Researcher: How does a small binder grip exposed strands and loops, where backbone groups need hydrogen-bond partners and greasy side chains need cover? Our target is the cyanophage baseplate Pam3 plug gp18 domain-containing protein.

Target: MKYQIVLPVTANGSVSFDLDEIAIDFSWRTLRNGSMICDITTNDGENESKIGGRACVNLSPLLWESPWKSGKGNLYFMDKTGNDDPRYSEFNDRFILVYDDAYVFEGQGYAGD

Starting minibinder: QYVKPFAYDDDDDWYVLYIDPEDLKKATEKGDPRAFTGLIVDKNGEVVKEIPVYFRNDDYDNQ

Predicted complex (target, then binder):
């Protein structure tokens, strides 16, 4: 199941919510060159994970491997109209934050094999 | 510019965590974290769940 997470149109901010019994705290910052980085904290009731300084790149899984029990699910930005990395000024209209609870990160897609 | 419910091209697998536009506007104000009611809305526009959502605007340091 995919969810669009609505974001306020601010250069820097955070959103926190619970989905699928996972507490998610997502914060973003806009650098002087206009690119974005984020910090993510997740807690599934057993594990807490913190990821800092992750570059917000179009379709890139922000959590890399899912840090919670199922090992599935991730967050990513999606450009609905092209292949650009997200900018806060066009949140929700062009650039959306997606939570995909069935996302499978393929470890074999990088130097892990 | 701010979120409205809409349908995606993918059938059957999309929800929106919807926030009332007035609440989303308040979320752009500087200050402490604010709690709002989030509505999980399906592709037909029906609310299937309500959850609390917390926003914070950190633009304070942009001076």
């Amino acid at each position: 199941m995919k969810y669009q997470i609505v974001l306020p149109v601010t250069a820097n901010g955070s959103v926190s919510f619970d989905l699928d019994e996972i507490a998610i705290d997502f914060s973003w910052r806009t650098l002087r060159n206009g690119s974005m980085i984020c910090d993510i904290t997740t807690n599934d009731g057993e594990n807490e994970s913190k990821i800092g300084g992750r570059a917000c790149v179009n379709l890139s899984p922000l959590l890399w491997e899912s840090p919670w029990k199922s090992g599935k699910g991730n967050l990513y930005f999606m450009d609905k109209t092209g292949n650009d990395d997200p900018r806060y000024s066009e949140f929700n209209d062009r650039f959306i934050l997606v939570y995909d609870d069935a996302y499978v990160f393929e470890g074999q897609g990088y130097a892990g094999d | 510019q701010y979120v409205k419910p809409f349908a995606y091209d993918d059938d059957d697998d999309w929800y929106v965590l919807y926030i009332d536009p007035e609440d989303l506007k308040k979320a752009t104000e500087k200050g402490d974290p604010r709690a709002f009611t989030g509505l999980i809305v399906d592709k037909n526009g029906e609310v299937v769940k309500e959850i609390p959502v917390y926003f914070r605007n950190d633009d304070y340091d942009n001076q």

Modeller: All structures and binding changes here are computed, not measured. Each round edits the binder and is compared with the baseline, the best design so far.

Researcher: Round one changes phenylalanine 36 to valine, in the second strand, without steady target contact. Claim: variant and baseline bind about equally. True or false?

Modeller: False; predicted binding improves, making this the baseline. Val36 also lacks steady contact, but binder Thr28 now reaches target Pro8, suggesting an indirect effect.

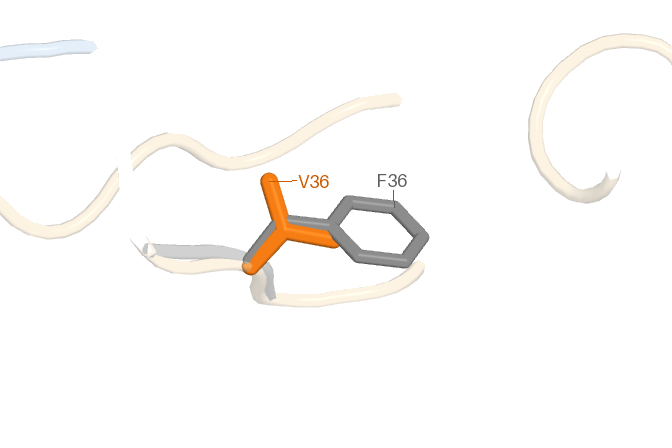
Phenylalanine 36 to valine, with no target residue nearby; close-ups show old side chains gray, new ones orange and target residues blue. In every panel, a dashed line is a polar contact in that particular model; the discussion ignores those that don't recur across predictions.

Researcher: Next come aspartate 13 to serine and aspartate 58 to serine, in loops touching target Met1 and Asn12/Gly13 respectively. Is affinity gained or lost?

Modeller: Predicted affinity rises, and both edits stay. The serines keep those contacts except Gly13. Shedding negative charge may suit this acidic target, though neither edit is isolated.

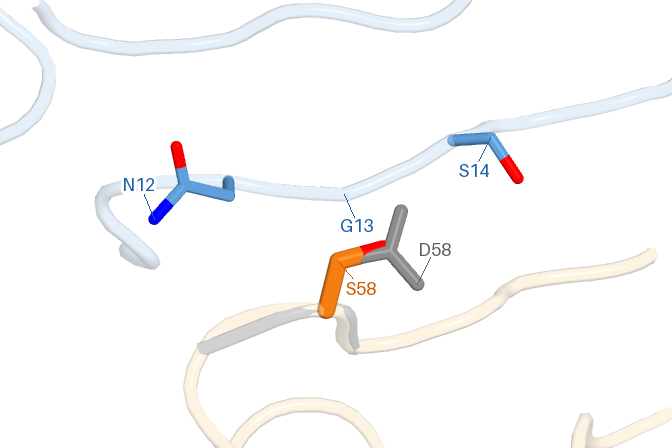
Aspartate 58 to serine, beside target Asn12, Gly13 and Ser14.

Researcher: Could phenylalanine 6 to tyrosine, tyrosine 54 to aspartate and serine 58 to alanine weaken the interaction? Loop residue Phe6 lacks steady contact; third-strand Tyr54 lies against target Ser16, and Ser58 against target Asn12.

Modeller: Yes, they likely weaken it, so the baseline stands. Tyr6 reaches target Lys80, while Asp54 keeps only its backbone bond to Ser16. The added charge may be unwelcome.

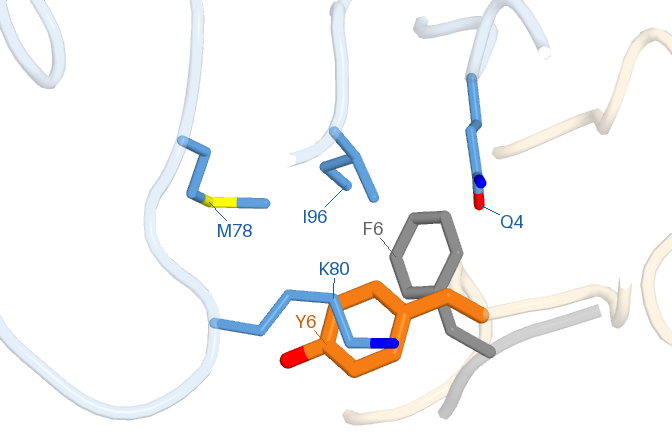
Phenylalanine 6 to tyrosine, near target Gln4, Met78, Lys80 and Ile96.

Researcher: Take serine 13 to valine and leucine 24 to tyrosine. Ser13 touches target Met1; helical Leu24 covers target Val6 and Pro8. Is binding about equal?

Modeller: No; predicted binding is far worse. Tyr24 loses Val6, as does binder Ile19, while Val13 trades Met1 for a backbone bond to target Lys2. The ring may crowd that hydrophobic patch.

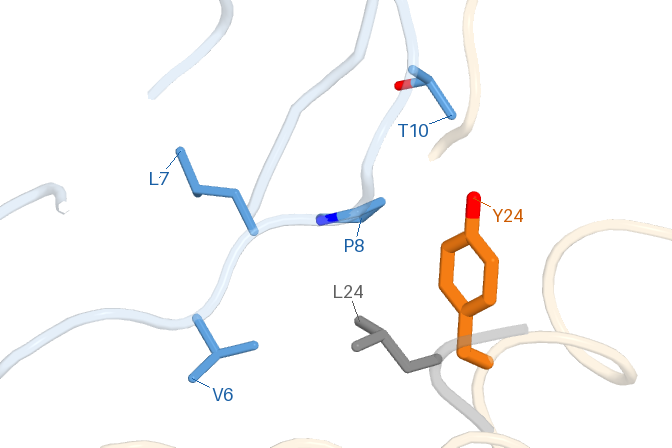
Leucine 24 to tyrosine, near target Val6, Leu7, Pro8 and Thr10.

Researcher: Consider isoleucine 40 to valine, arginine 56 to leucine and aspartate 59 to phenylalanine. Strand residues Ile40 and Arg56 meet target Tyr3 and Ser14 respectively; loop residue Asp59 hydrogen-bonds to target Ala11 and Asn12. Gain or loss?

Modeller: A predicted loss. Val40 and Leu56 keep their contacts. Phe59 touches target Asn12 and Arg29 but cannot replace the carboxylate's hydrogen bonds, a plausible cost.

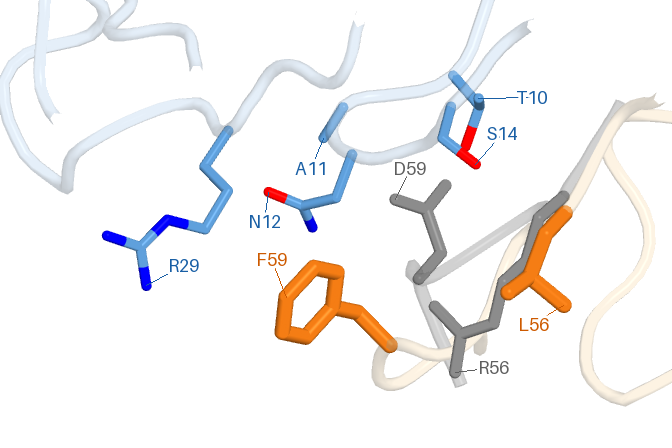
Aspartate 59 to phenylalanine and arginine 56 to leucine, with target Thr10, Ala11, Asn12, Ser14 and Arg29.

Researcher: Could valine 3 to alanine, valine 53 to tryptophan and tyrosine 54 to methionine weaken binding? Loop residue Val3 lacks steady contact, third-strand Val53 grazes target Val15 through Phe17, and Tyr54 meets target Ser16.

Modeller: Yes, greatly, in the prediction. Trp53 reaches target Val6, Pro8 and Val15, but binder Ala27 loses Pro8 and Thr28 loses target Thr10. Its bulk may displace the helix.

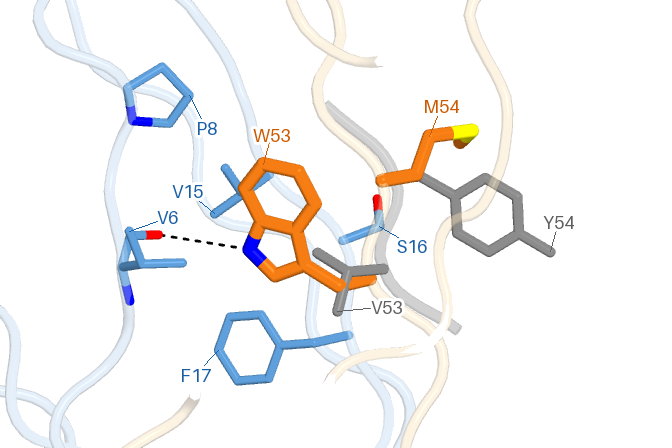
Valine 53 to tryptophan and tyrosine 54 to methionine, with target Val6, Pro8, Val15, Ser16 and Phe17.

Researcher: Now leucine 24 to phenylalanine, phenylalanine 55 to tryptophan and asparagine 57 to aspartate. Leu24 covers target Val6 and Pro8; in the third strand, Phe55 touches target Pro8 and Val15, and Asn57 target Thr10. Equal binding, true or false?

Modeller: False; predicted binding is far worse, with no reliable placement of the binder. Larger rings may overfill the space around Pro8.

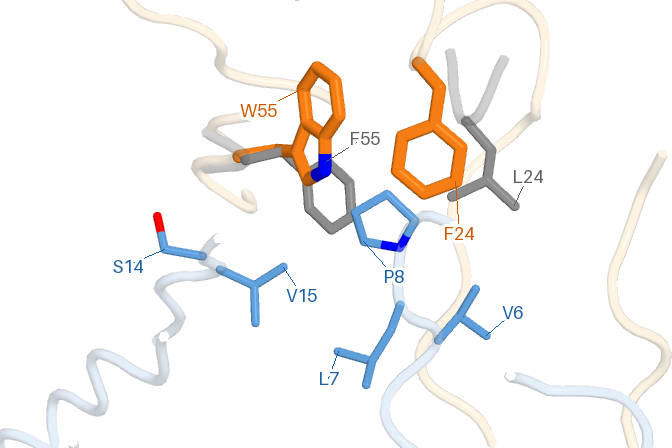
Phenylalanine 55 to tryptophan and leucine 24 to phenylalanine, near target Val6, Pro8 and Val15.

Researcher: Tell me whether alanine 7 to proline, at a loop position without steady contact, gains or loses affinity.

Modeller: Neither; predicted affinity is about unchanged, so Ala7 stays. Pro7 touches target Lys80 while binder Trp14 loses target Met78, perhaps an even trade.

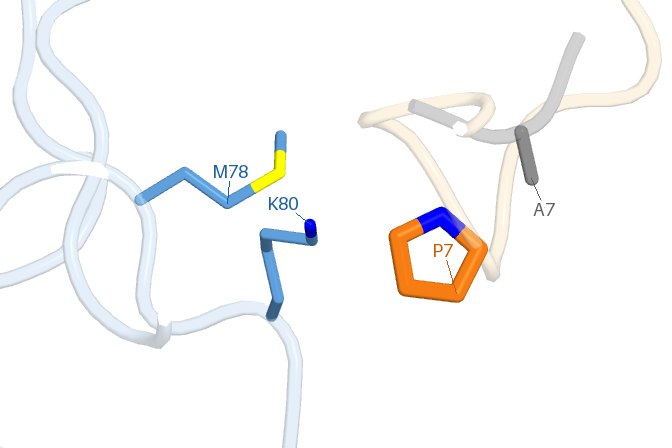
Alanine 7 to proline near target Met78 and Lys80, with the old binder laid onto the new pose.

Researcher: Could valine 16 to phenylalanine, proline 52 to tyrosine and tyrosine 54 to threonine weaken things? First-strand Val16 touches target Gln4; Pro52 grazes target Ser16 and Phe17, and Tyr54 meets Ser16.

Modeller: Unlikely; predicted binding strengthens, giving a new baseline. Phe16 keeps Gln4, Tyr52 makes only glancing contact, and Thr54 keeps the backbone bond. Replacing proline and adding strand-friendly threonine may steady the strand.

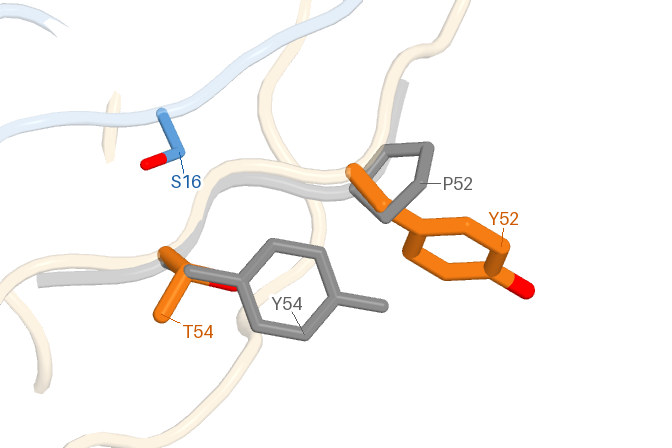
Tyrosine 54 to threonine and proline 52 to tyrosine, beside target Ser16.

Researcher: Serine 58 to lysine alters a residue backbone-bonded to target Asn12. Claim: binding is about equal.

Modeller: True, as predicted; Ser58 stays. Lys58 keeps that bond, touches target Gly13 and hydrogen-bonds to target Ser27. Restraining a flexible side chain may offset those gains.

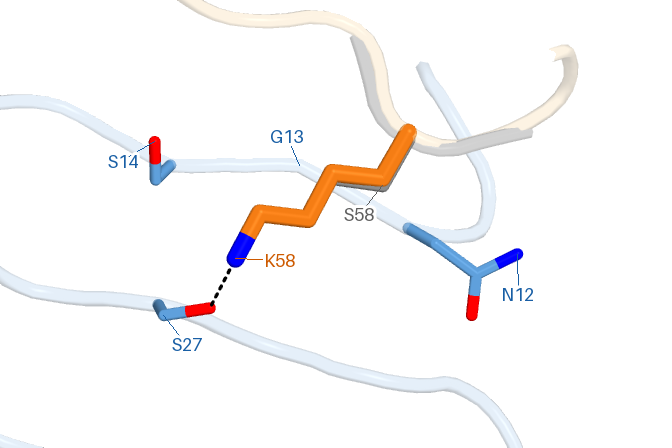
Serine 58 to lysine, with target Asn12, Gly13, Ser14 and Ser27.

Researcher: What about leucine 24 to valine, valine 53 to asparagine and arginine 56 to tyrosine? The originals respectively cover target Val6 and Pro8, graze target Val15 through Phe17, and pair with target Ser14. Gain or loss?

Modeller: A large predicted loss, leaving no dependable pose. Shortening one hydrophobic side chain and making another polar may undermine the packing.

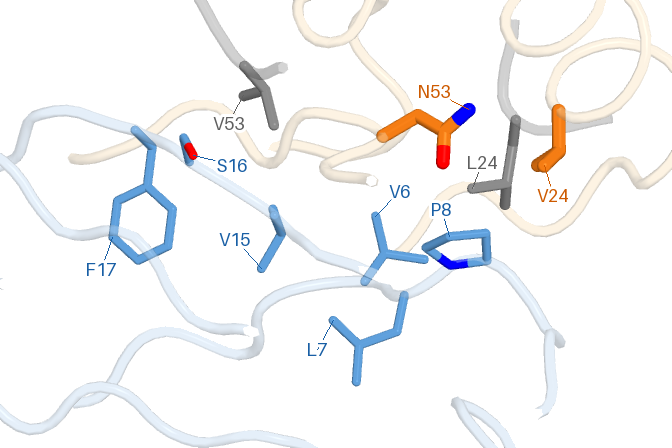
Leucine 24 to valine and valine 53 to asparagine, laid onto the earlier pose near target Val6, Pro8, Val15 and Phe17.

Researcher: Could phenylalanine 6 to serine, serine 13 to aspartate and phenylalanine 55 to tyrosine weaken binding? Here Phe6 touches target Leu59, Ser13 pairs with target Lys2, and Phe55 covers target Pro8 and Val15.

Modeller: Unlikely; they should strengthen it, and all enter the baseline. Tyr55 keeps its packing and hydrogen-bonds to target Val6's backbone. Asp13 touches target Met1, Ser6 grazes target Gly82, and binder Asp12 forms a salt bridge with Lys2. The new polar bonds may explain the gain.

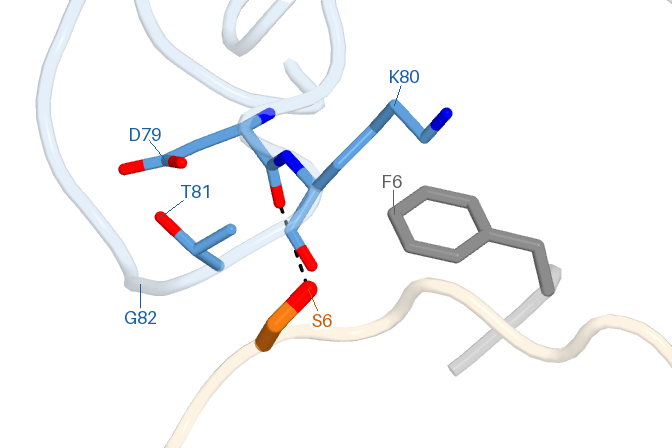
Phenylalanine 6 to serine near target Asp79 through Gly82, with the old binder laid onto the new pose.

Researcher: Take aspartate 12 to glutamate, leucine 24 to arginine and aspartate 59 to tyrosine. Loop residue Asp12 holds target Lys2, Leu24 covers target Val6 and Pro8, and Asp59 bonds to target Ala11 and Asn12. About equal?

Modeller: No; predicted binding is far worse. Glu12 preserves the salt bridge, but Arg24 loses Pro8 and Tyr59 only brushes Asn12. Both hydrophobic cover and hydrogen bonding seem to suffer.

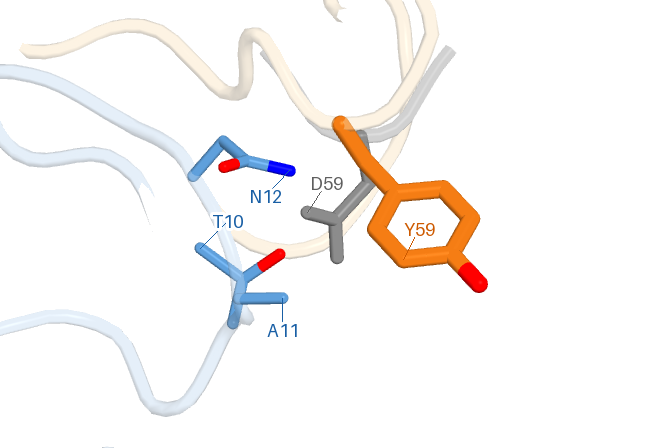
Aspartate 59 to tyrosine, beside target Thr10, Ala11 and Asn12.

Researcher: Do phenylalanine 16 to tyrosine, valine 53 to glutamate and tyrosine 55 to arginine gain or lose affinity? Phe16 touches target Gln4, Val53 grazes target Val15 through Phe17, and Tyr55 covers target Val6, Pro8 and Val15.

Modeller: Predicted affinity falls sharply, and the binder's placement is uncertain. Charges probably suit this greasy patch poorly.

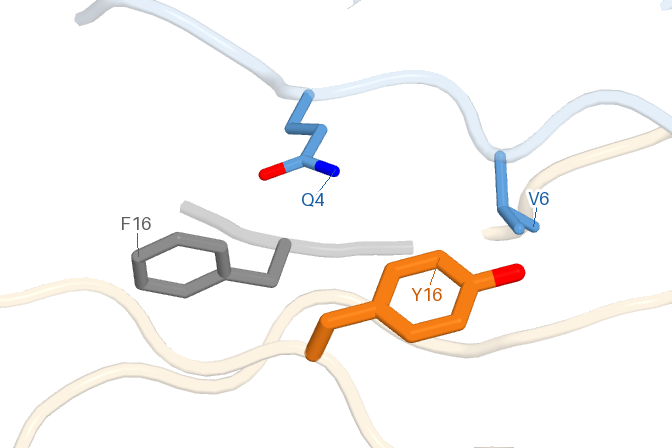
Phenylalanine 16 to tyrosine, laid onto the earlier pose near target Gln4 and Val6.

Researcher: Could valine 3 to proline, arginine 56 to lysine and serine 58 to leucine weaken binding? Val3 lacks steady contact; Arg56 and Ser58 pair with target Ser14 and Asn12.

Modeller: Yes, they likely do. Both backbone bonds persist and Leu58 adds target Gly13, but binder Asp59 loses target Thr10. The contacts offer no clear explanation.

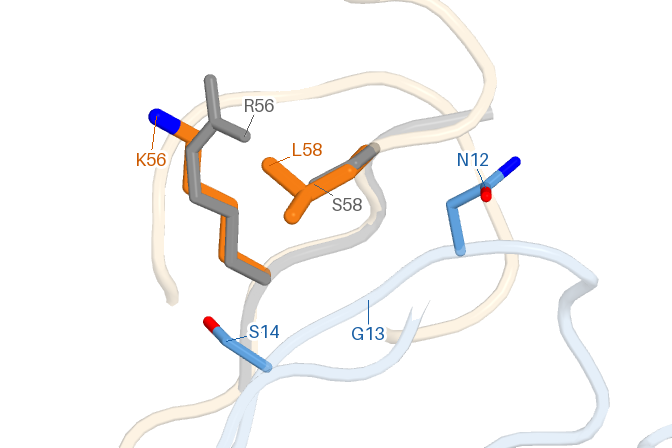
Serine 58 to leucine and arginine 56 to lysine, with target Asn12, Gly13 and Ser14.

Researcher: Consider alanine 7 to tyrosine, arginine 56 to tyrosine and serine 58 to tyrosine. Ala7 grazes target Leu59 and Met78; the others pair with target Ser14 and Asn12. Equal binding, true or false?

Modeller: False; predicted binding is worse. Tyr7 rests on Met78 and the backbone bonds survive, but binder Asp59 again loses target Thr10. Losing arginine may matter, since every variant replacing it fares worse.

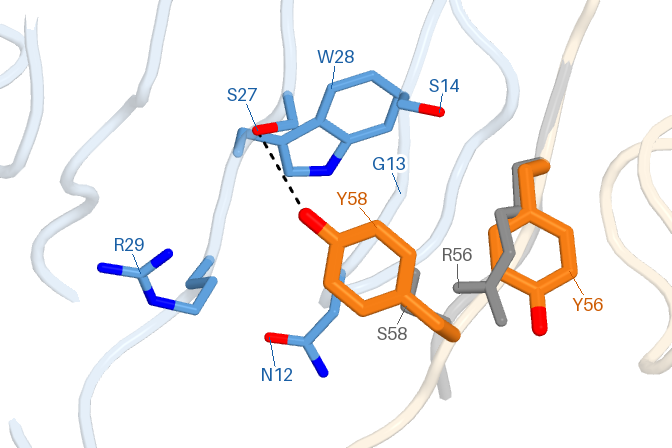
Serine 58 to tyrosine and arginine 56 to tyrosine, near target Asn12 through Ser14 and Ser27 through Arg29.

Researcher: Which design is best overall?

Modeller: The round-twelve baseline, predicted to bind far better than the start: QYVKPSAYDDDDDWYFLYIDPEDLKKATEKGDPRAVTGLIVDKNGEVVKEIYVTYRNSDYDNQ

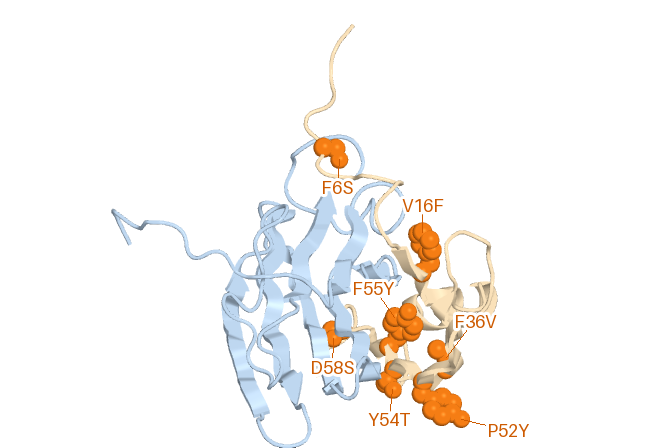
The final complex, target pale blue and binder pale orange, with side chains differing from the start as orange spheres.

Researcher: What does this target want?

Modeller: The predictions favor backbone pairing along both its strand edges: binder Asp13, Tyr15 and Leu17 with target Lys2 and Gln4, and binder Thr54, Arg56 and Ser58 with target Ser16, Ser14 and Asn12. Binder Trp14 covers target Met78, Ile96 and Val98.

Around target Val6, Pro8 and Val15, they favor fitted hydrophobic side chains: binder Leu24, Val53 and Tyr55, whose hydroxyl can add a hydrogen bond. Binder Asp12 and Asp59 supply carboxylates for target Lys2 and the Ala11–Asn12 loop. Avoid extra bulk or charge at binder positions 24, 53 and 55, rings at 59, and replacing Arg56, remembering that these lessons come from combined edits.